# Side-chain choices in a minibinder for an anti-anti-sigma factor

The starting design is a 66-residue minibinder that lays its fourth and fifth helices against the C-terminal region of an anti-anti-sigma factor from Nocardioides. All structures and outcomes here are computed, reflecting predicted interface quality rather than experiment.

Target sequence: MTTSVHTLSDVGATGDADGATIRLVGSFDARCTAEVRDALHALLAEHRTVVVDLAEVHGVDLTALRVLAAASHQAQREGHHVVLRGCGPAVRRLLHLSHLIRAVEVERVAVPA

Starting binder sequence: PKELIRRQPKRLAELGITEEMAIKAFEYVMKENEVELQIFIQIYGFKSDEAEDKFEDFLYELIDAQ

Structure prediction before any mutation:
Amino acid sequence: MTTSVHTLSDVGATGDADGATIRLVGSFDARCTAEVRDALHALLAEHRTVVVDLAEVHGVDLTALRVLAAASHQAQREGHHVVLRGCGPAVRRLLHLSHLIRAVEVERVAVPA
Amino acid sequence: PKELIRRQPKRLAELGITEEMAIKAFEYVMKENEVELQIFIQIYGFKSDEAEDKFEDFLYELIDAQ
Repeated sequence: MTTSVHTLSDVGATGDADGATIRLVGSFDARCTAEVRDALHALLAEHRTVVVDLAEVHGVDLTALRVLAAASHQAQREGHHVVLRGCGPAVRRLLHLSHLIRAVEVERVAVPA
Repeated sequence: PKELIRRQPKRLAELGITEEMAIKAFEYVMKENEVELQIFIQIYGFKSDEAEDKFEDFLYELIDAQ
């Protein structure tokens, strides 16, 4: 299975047979939301779980986070999952202050055993 | 920042946390050590995801109040 990566200034994607990852880089804001939404829809058509990797995101706005929340909600209705990985302090702060933290699935940080 | 936490004993009790725990977590937020904050929170072991979220809300509200 081929892993695909789709990169814009703020967007990237990776996938494999069991799941897919979209990696976002830089600023995740309203200018890239249509591209992210389209990428999520395409990957969710082929994968039950799509990971949105935010580890390289240092700027974010509410419009962009609402797109992720809407995609997550839509996916759950269809038995799919959108999971946020690597949420940095800017993303987590806005998710909490906007009360969207419960509207998305945030991957737990691995605790060393 | 320590004094902001110390002046809220009722809020700490509602969240089920100690003053010391809150101060340590707040230090991670101030230093933007998100991975370490999340590990600290997971080791602490809140009763539910909702309780954990309310604690993080409290931490970020403190940052905004400064």

The site is rich in arginine, and the binder meets it with acidic side chains. Binder E34 and E56 form salt bridges with target R92, D49 and E52 with target R108, D53 with target R102, and D64 with target R93. Binder Y60 rests among target R92, R93, H96 and L97, while Q38, I39, Q42 and I43 on helix 4 follow the target's terminal loop.

Each candidate makes a substitution in the baseline, the best design so far.

## 1. D49→R

What happens when this helix 5 aspartate becomes arginine?

Result: A predicted gain, and R49 enters the baseline. The salt bridge from D49 to target R108 disappears, and R49 lies against R108 despite their like charges. Arginines can stack through their flat guanidinium groups, which may help, but the contacts do not clearly explain why this outranks a salt bridge.

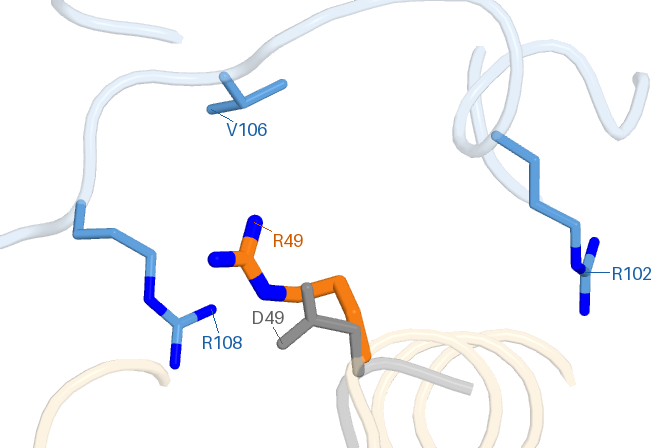
D49→R with target R102, V106 and R108, showing the old side chain in gray, the new one in orange and target residues in blue. In every panel, a dashed line is a polar contact in that particular model; the text follows the consensus of the predictions, so the two can differ.

## 2. I43→R

How does arginine fare in place of isoleucine on helix 4?

Result: The substitution brings a predicted gain and is carried forward. Like I43, R43 touches target V111, but it also hydrogen-bonds to the backbone of target P112. Its hydrocarbon stem probably stands in for isoleucine while its polar tip reaches farther along the loop. Elsewhere, binder D64 gains contact with target L97.

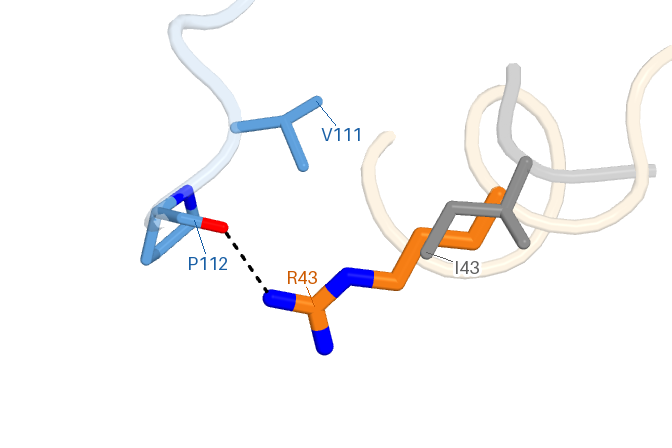
I43→R beside target V111 and P112.

## 3. D57→Y

What follows from exchanging this helix 5 acid for an aromatic ring?

Result: The prediction is essentially unchanged, so D57 stays. In the baseline it hydrogen-bonds to target H96 and forms a salt bridge with target R102. Tyrosine instead lies against target H96, L97 and H99, and binder D53 gains contact with H96. The new surface contact may roughly offset the lost polar bonds.

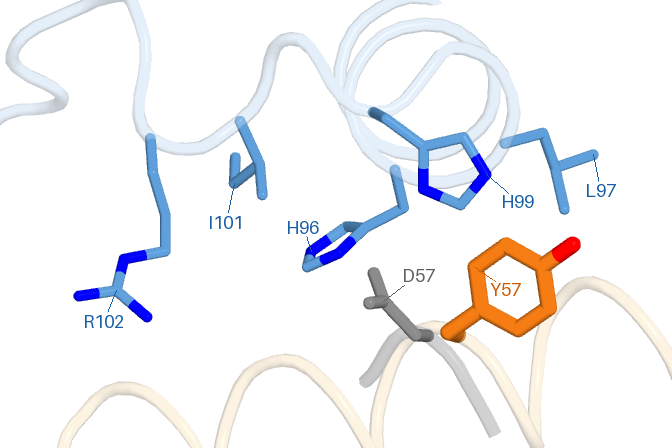
D57→Y among target H96, L97, H99, I101 and R102.

## 4. E52→D

Does it matter if this helix 5 acid is one carbon shorter?

Result: A large predicted loss, leaving the baseline as it is. E52 forms a salt bridge with target R108, whereas D52 makes no lasting contact with the target. Binder R49 also loses its contact with R108. Since the charge is the same, reach is the likely difference.

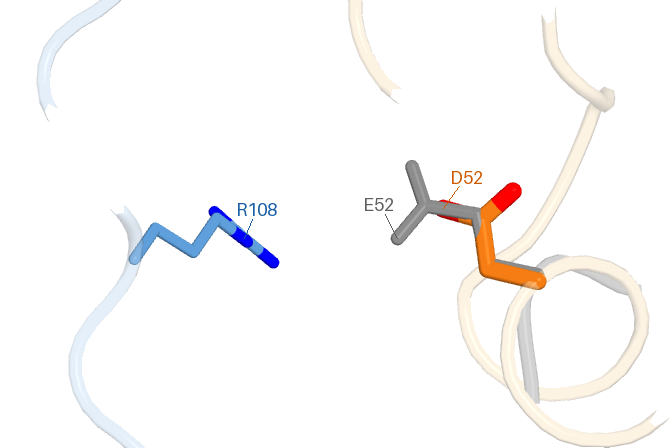
E52→D with target R108.

## 5. E56→Y

What is the effect of tyrosine at position 56 on helix 5?

Result: This candidate shows a large predicted loss and is set aside. E56 forms a salt bridge with target R92 and both touches and hydrogen-bonds to target H96. Tyrosine touches these residues but makes neither bond, suggesting that contact alone is insufficient. Binder Q38 also loses contact with R92, while binder D53 gains contact with H96.

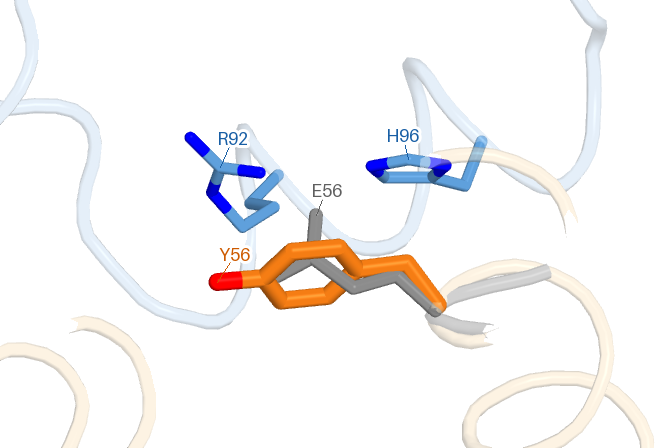
E56→Y beside target R92 and H96.

## 6. E56→I

How does a branched hydrophobic residue do at the same position?

Result: The predicted loss is again large, and E56 remains. Isoleucine sits against target H96 and L97, without the salt bridge to target R92 or the hydrogen bond to H96. Tyrosine and isoleucine differ greatly in shape, so their shared outcome points to the missing carboxylate.

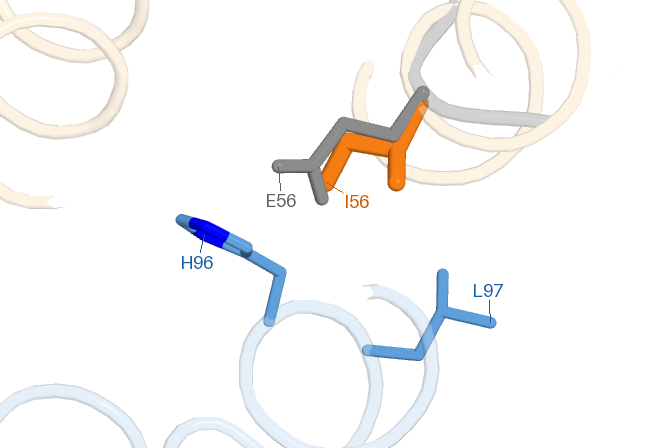
E56→I with target H96 and L97, the old binder laid onto the new pose.

## 7. I39→V

What does trimming this helix 4 isoleucine to valine do?

Result: There is no appreciable predicted change, and the baseline keeps I39. Isoleucine now rests against target P112, and valine does the same. The extra carbon appears to contribute little.

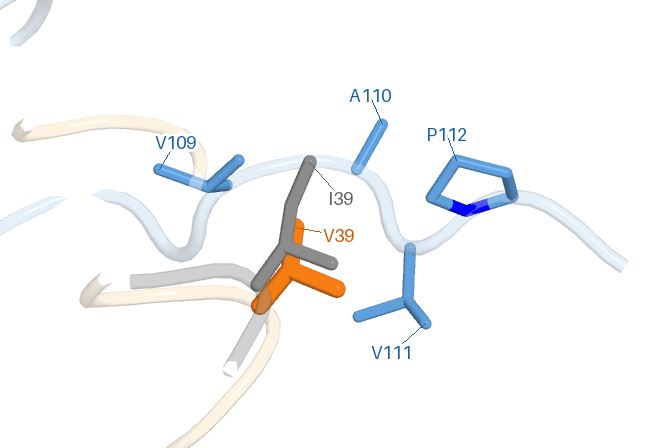
I39→V along target V109, A110, V111 and P112.

## 8. Y60→H

How does histidine compare with tyrosine on helix 5?

Result: It gives a large predicted loss and is not kept. Y60 contacts target R92, R93, H96 and L97, but with histidine the binder cannot be placed reliably, so its new contacts are unknown. The smaller, more polar ring may cover this patch poorly.

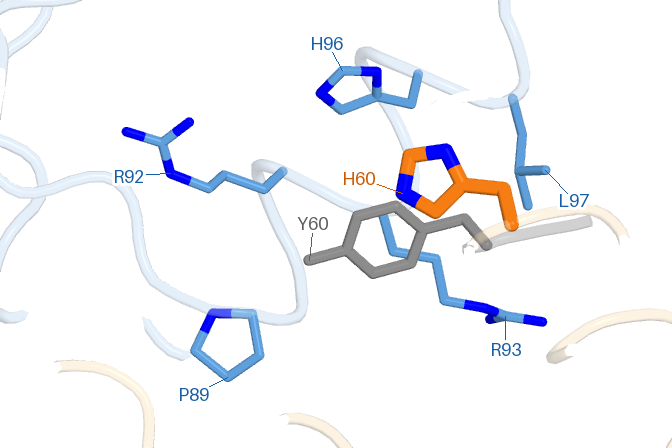
Y60→H laid onto the earlier design's pose, with target P89, R92, R93, H96 and L97.

## 9. E34→W

What happens when tryptophan replaces this helix 4 glutamate?

Result: A large predicted loss follows, so E34 stays. Glutamate touches target G88, P89 and R92 and forms a salt bridge with R92, whereas tryptophan retains only the P89 contact. Binder E32 also parts from P89, binder D64 parts from target L97, and binder E56 loses its hydrogen bond to target H96. These wider effects suggest that E34 helps seat the whole binder.

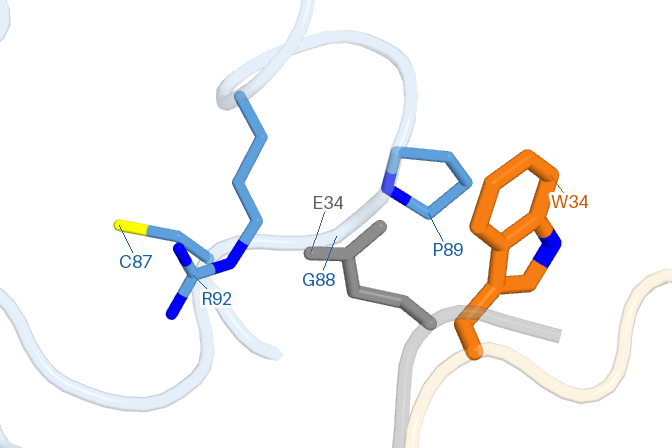
E34→W near target C87, G88, P89 and R92.

## 10. E34→K

And if the same glutamate becomes lysine?

Result: This too is a large predicted loss, and the baseline holds. No dependable bound arrangement emerges. Lysine would put a positive charge where E34 pairs with target R92. Repulsion may contribute, but the lack of an acid is what both substitutions here share.

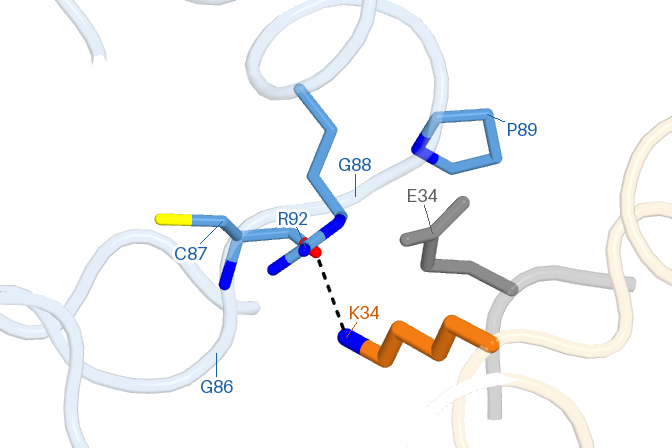
E34→K with target G86, C87, G88, P89 and R92.

## 11. Q42→K

How does lysine fare in place of this helix 4 glutamine?

Result: The candidate is dropped after a large predicted loss. Q42 touches target R108 and V111 and hydrogen-bonds to R108 and the backbone of target V109. Lysine keeps only the V111 contact. Binder Q38 also loses contact with target R92, as does binder R43 with V111. An amide can both donate and accept hydrogen bonds, which probably suits this loop.

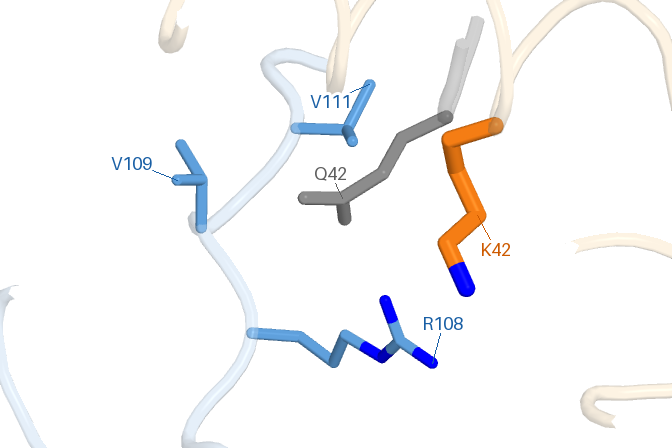
Q42→K beside target R108, V109 and V111.

## 12. I63→L

Does swapping this helix 5 isoleucine for its isomer make a difference?

Result: It yields a predicted gain, and L63 joins the baseline. Either side chain only grazes target R93, so the contacts do not explain the outcome. Leucine's greater preference for helices is one possible reason.

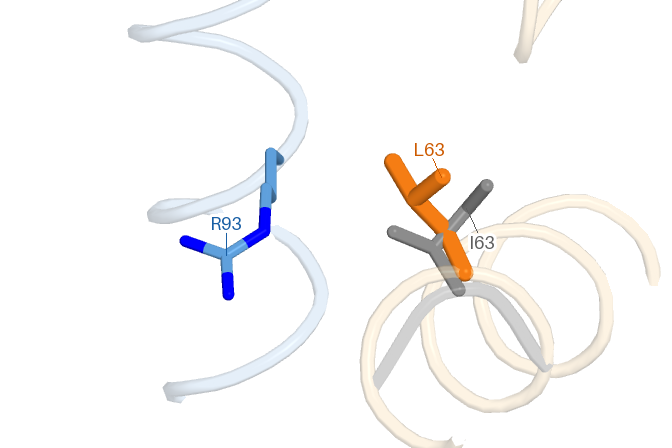
I63→L near target R93.

## 13. Q42→D

What does an acid do at position 42?

Result: A large predicted loss, so Q42 is retained. Aspartate forms a salt bridge with target R108 and still touches target V111, but loses the hydrogen bond to the backbone of target V109. Binder Q38 takes up that bond and shifts from target R92 to R108, while binder V35 meets V109. Binder R43 leaves V111, and binder D57 loses its salt bridge to target R102. Both substitutions at position 42 give up its backbone bond, which may be what keeps helix 4 aligned.

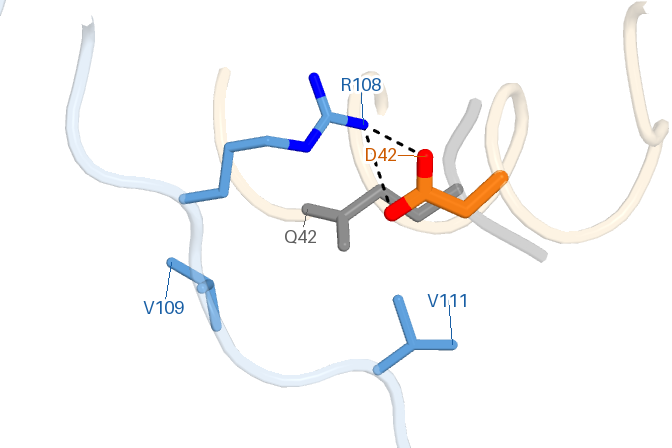
Q42→D with target R108, V109 and V111.

## 14. Q38→F

What comes of placing phenylalanine at position 38 on helix 4?

Result: The outcome is a large predicted loss, and Q38 stays. Glutamine lies between target R92 and V109, while the phenylalanine candidate has no trustworthy placement on the target. A rigid, nonpolar ring may fit this space badly, though there are no new contacts to confirm it.

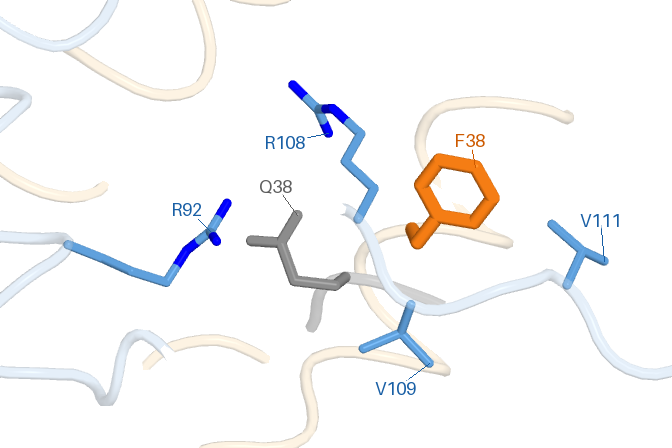
Q38→F among target R92, R108, V109 and V111.

## 15. Y60→D

How does aspartate do in place of the helix 5 tyrosine?

Result: It produces a large predicted loss and is discarded. The binder's position becomes uncertain, as it does with histidine. Although target R92 and R93 are close by, negative charge is apparently no substitute for a large ring that spans them and target H96 and L97.

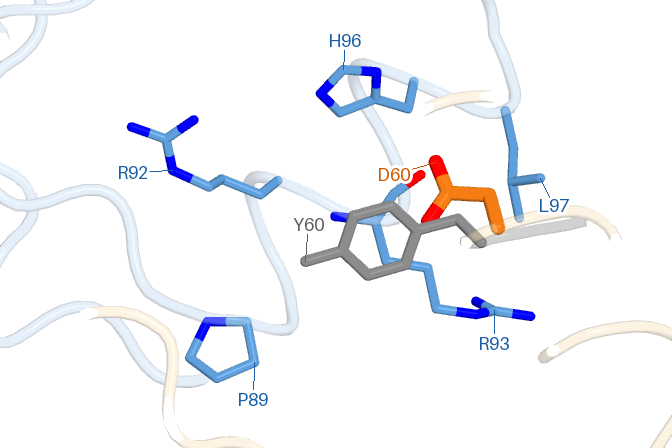
Y60→D laid onto the earlier design's pose, with target P89, R92, R93, H96 and L97.

## 16. D64→E

Does it matter if this helix 5 acid is one carbon longer?

Result: A predicted gain puts E64 into the baseline. Just before this substitution, D64 has only its salt bridge with target R93. Glutamate preserves that pairing and also leans against target L97, so its extra length probably lets it serve both.

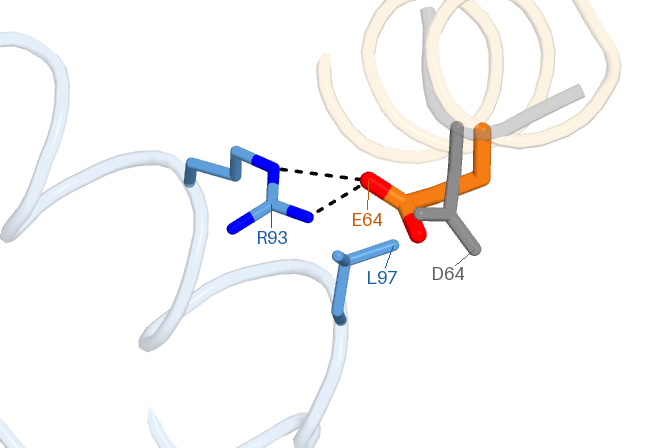
D64→E beside target R93 and L97.

## 17. I17→V

What happens when an isoleucine in a binder loop becomes valine?

Result: The prediction stays about level, and I17 is kept. Neither residue makes a persistent contact with the target, which is consistent with a conservative substitution having little effect.

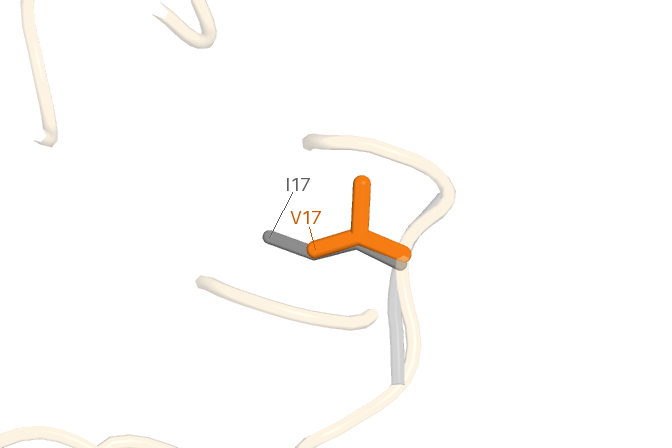
I17→V, with no target residue close enough to be drawn.

## 18. Q38→M

How does methionine compare with glutamine at position 38?

Result: A predicted loss, and the baseline stands. Methionine preserves the contacts with target R92 and V109 but lacks the hydrogen bond that Q38 makes to R92 in this baseline. The loss is milder than with phenylalanine, suggesting that a slim, flexible shape does part of the job and the amide adds to it.

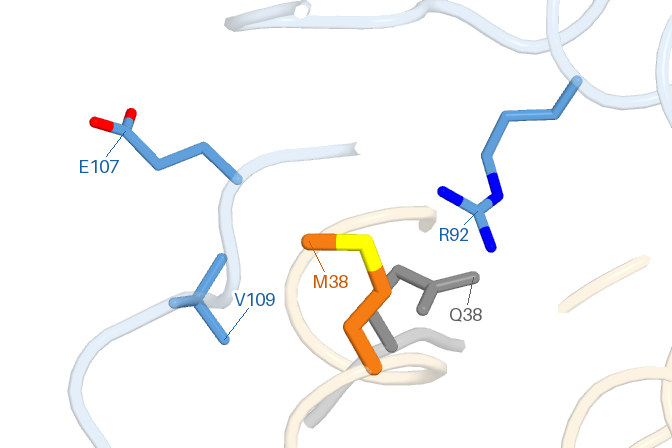
Q38→M with target R92, E107 and V109.

## The resulting design

The best design of the series carries I43→R/D49→R/I63→L/D64→E. Together these give a large predicted gain over the start, with a confidently modelled interface.

Final binder sequence: PKELIRRQPKRLAELGITEEMAIKAFEYVMKENEVELQIFIQRYGFKSREAEDKFEDFLYELLEAQ

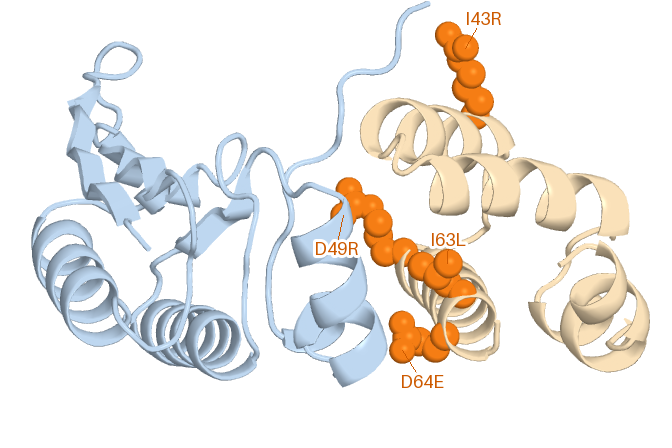
The whole final complex, with the target in pale blue, the binder in pale orange and the side chains that differ from the start as orange spheres.

## What this target wants from a binder

The predictions favor glutamates that reach the target's arginines: binder E34 and E56 for target R92, E52 for target R108, and E64 for target R93. They also favor tyrosine at binder position 60, spread across the target helix from R92 to L97.

On helix 4, they favor glutamines at binder positions 38 and 42, which hydrogen-bond to target R92 and the V109 backbone respectively. Arginine is preferred at binder position 43, where it reaches the backbone of target P112. Binder R49 and L63 are preferred too, for less evident reasons. Binder positions 17 and 39 tolerate valine, and 57 tolerates tyrosine.

The predictions argue against shortening binder E52, removing the acid at 34 or 56, putting a smaller polar residue at 60, or giving up the amide at 38 or 42. Charge matching alone is an unreliable guide, since aspartate at 42 or 49 pairs with target R108 yet ranks below Q42 or R49. On this positively charged site, the predictions favor side chains whose length, shape and hydrogen bonding suit each position.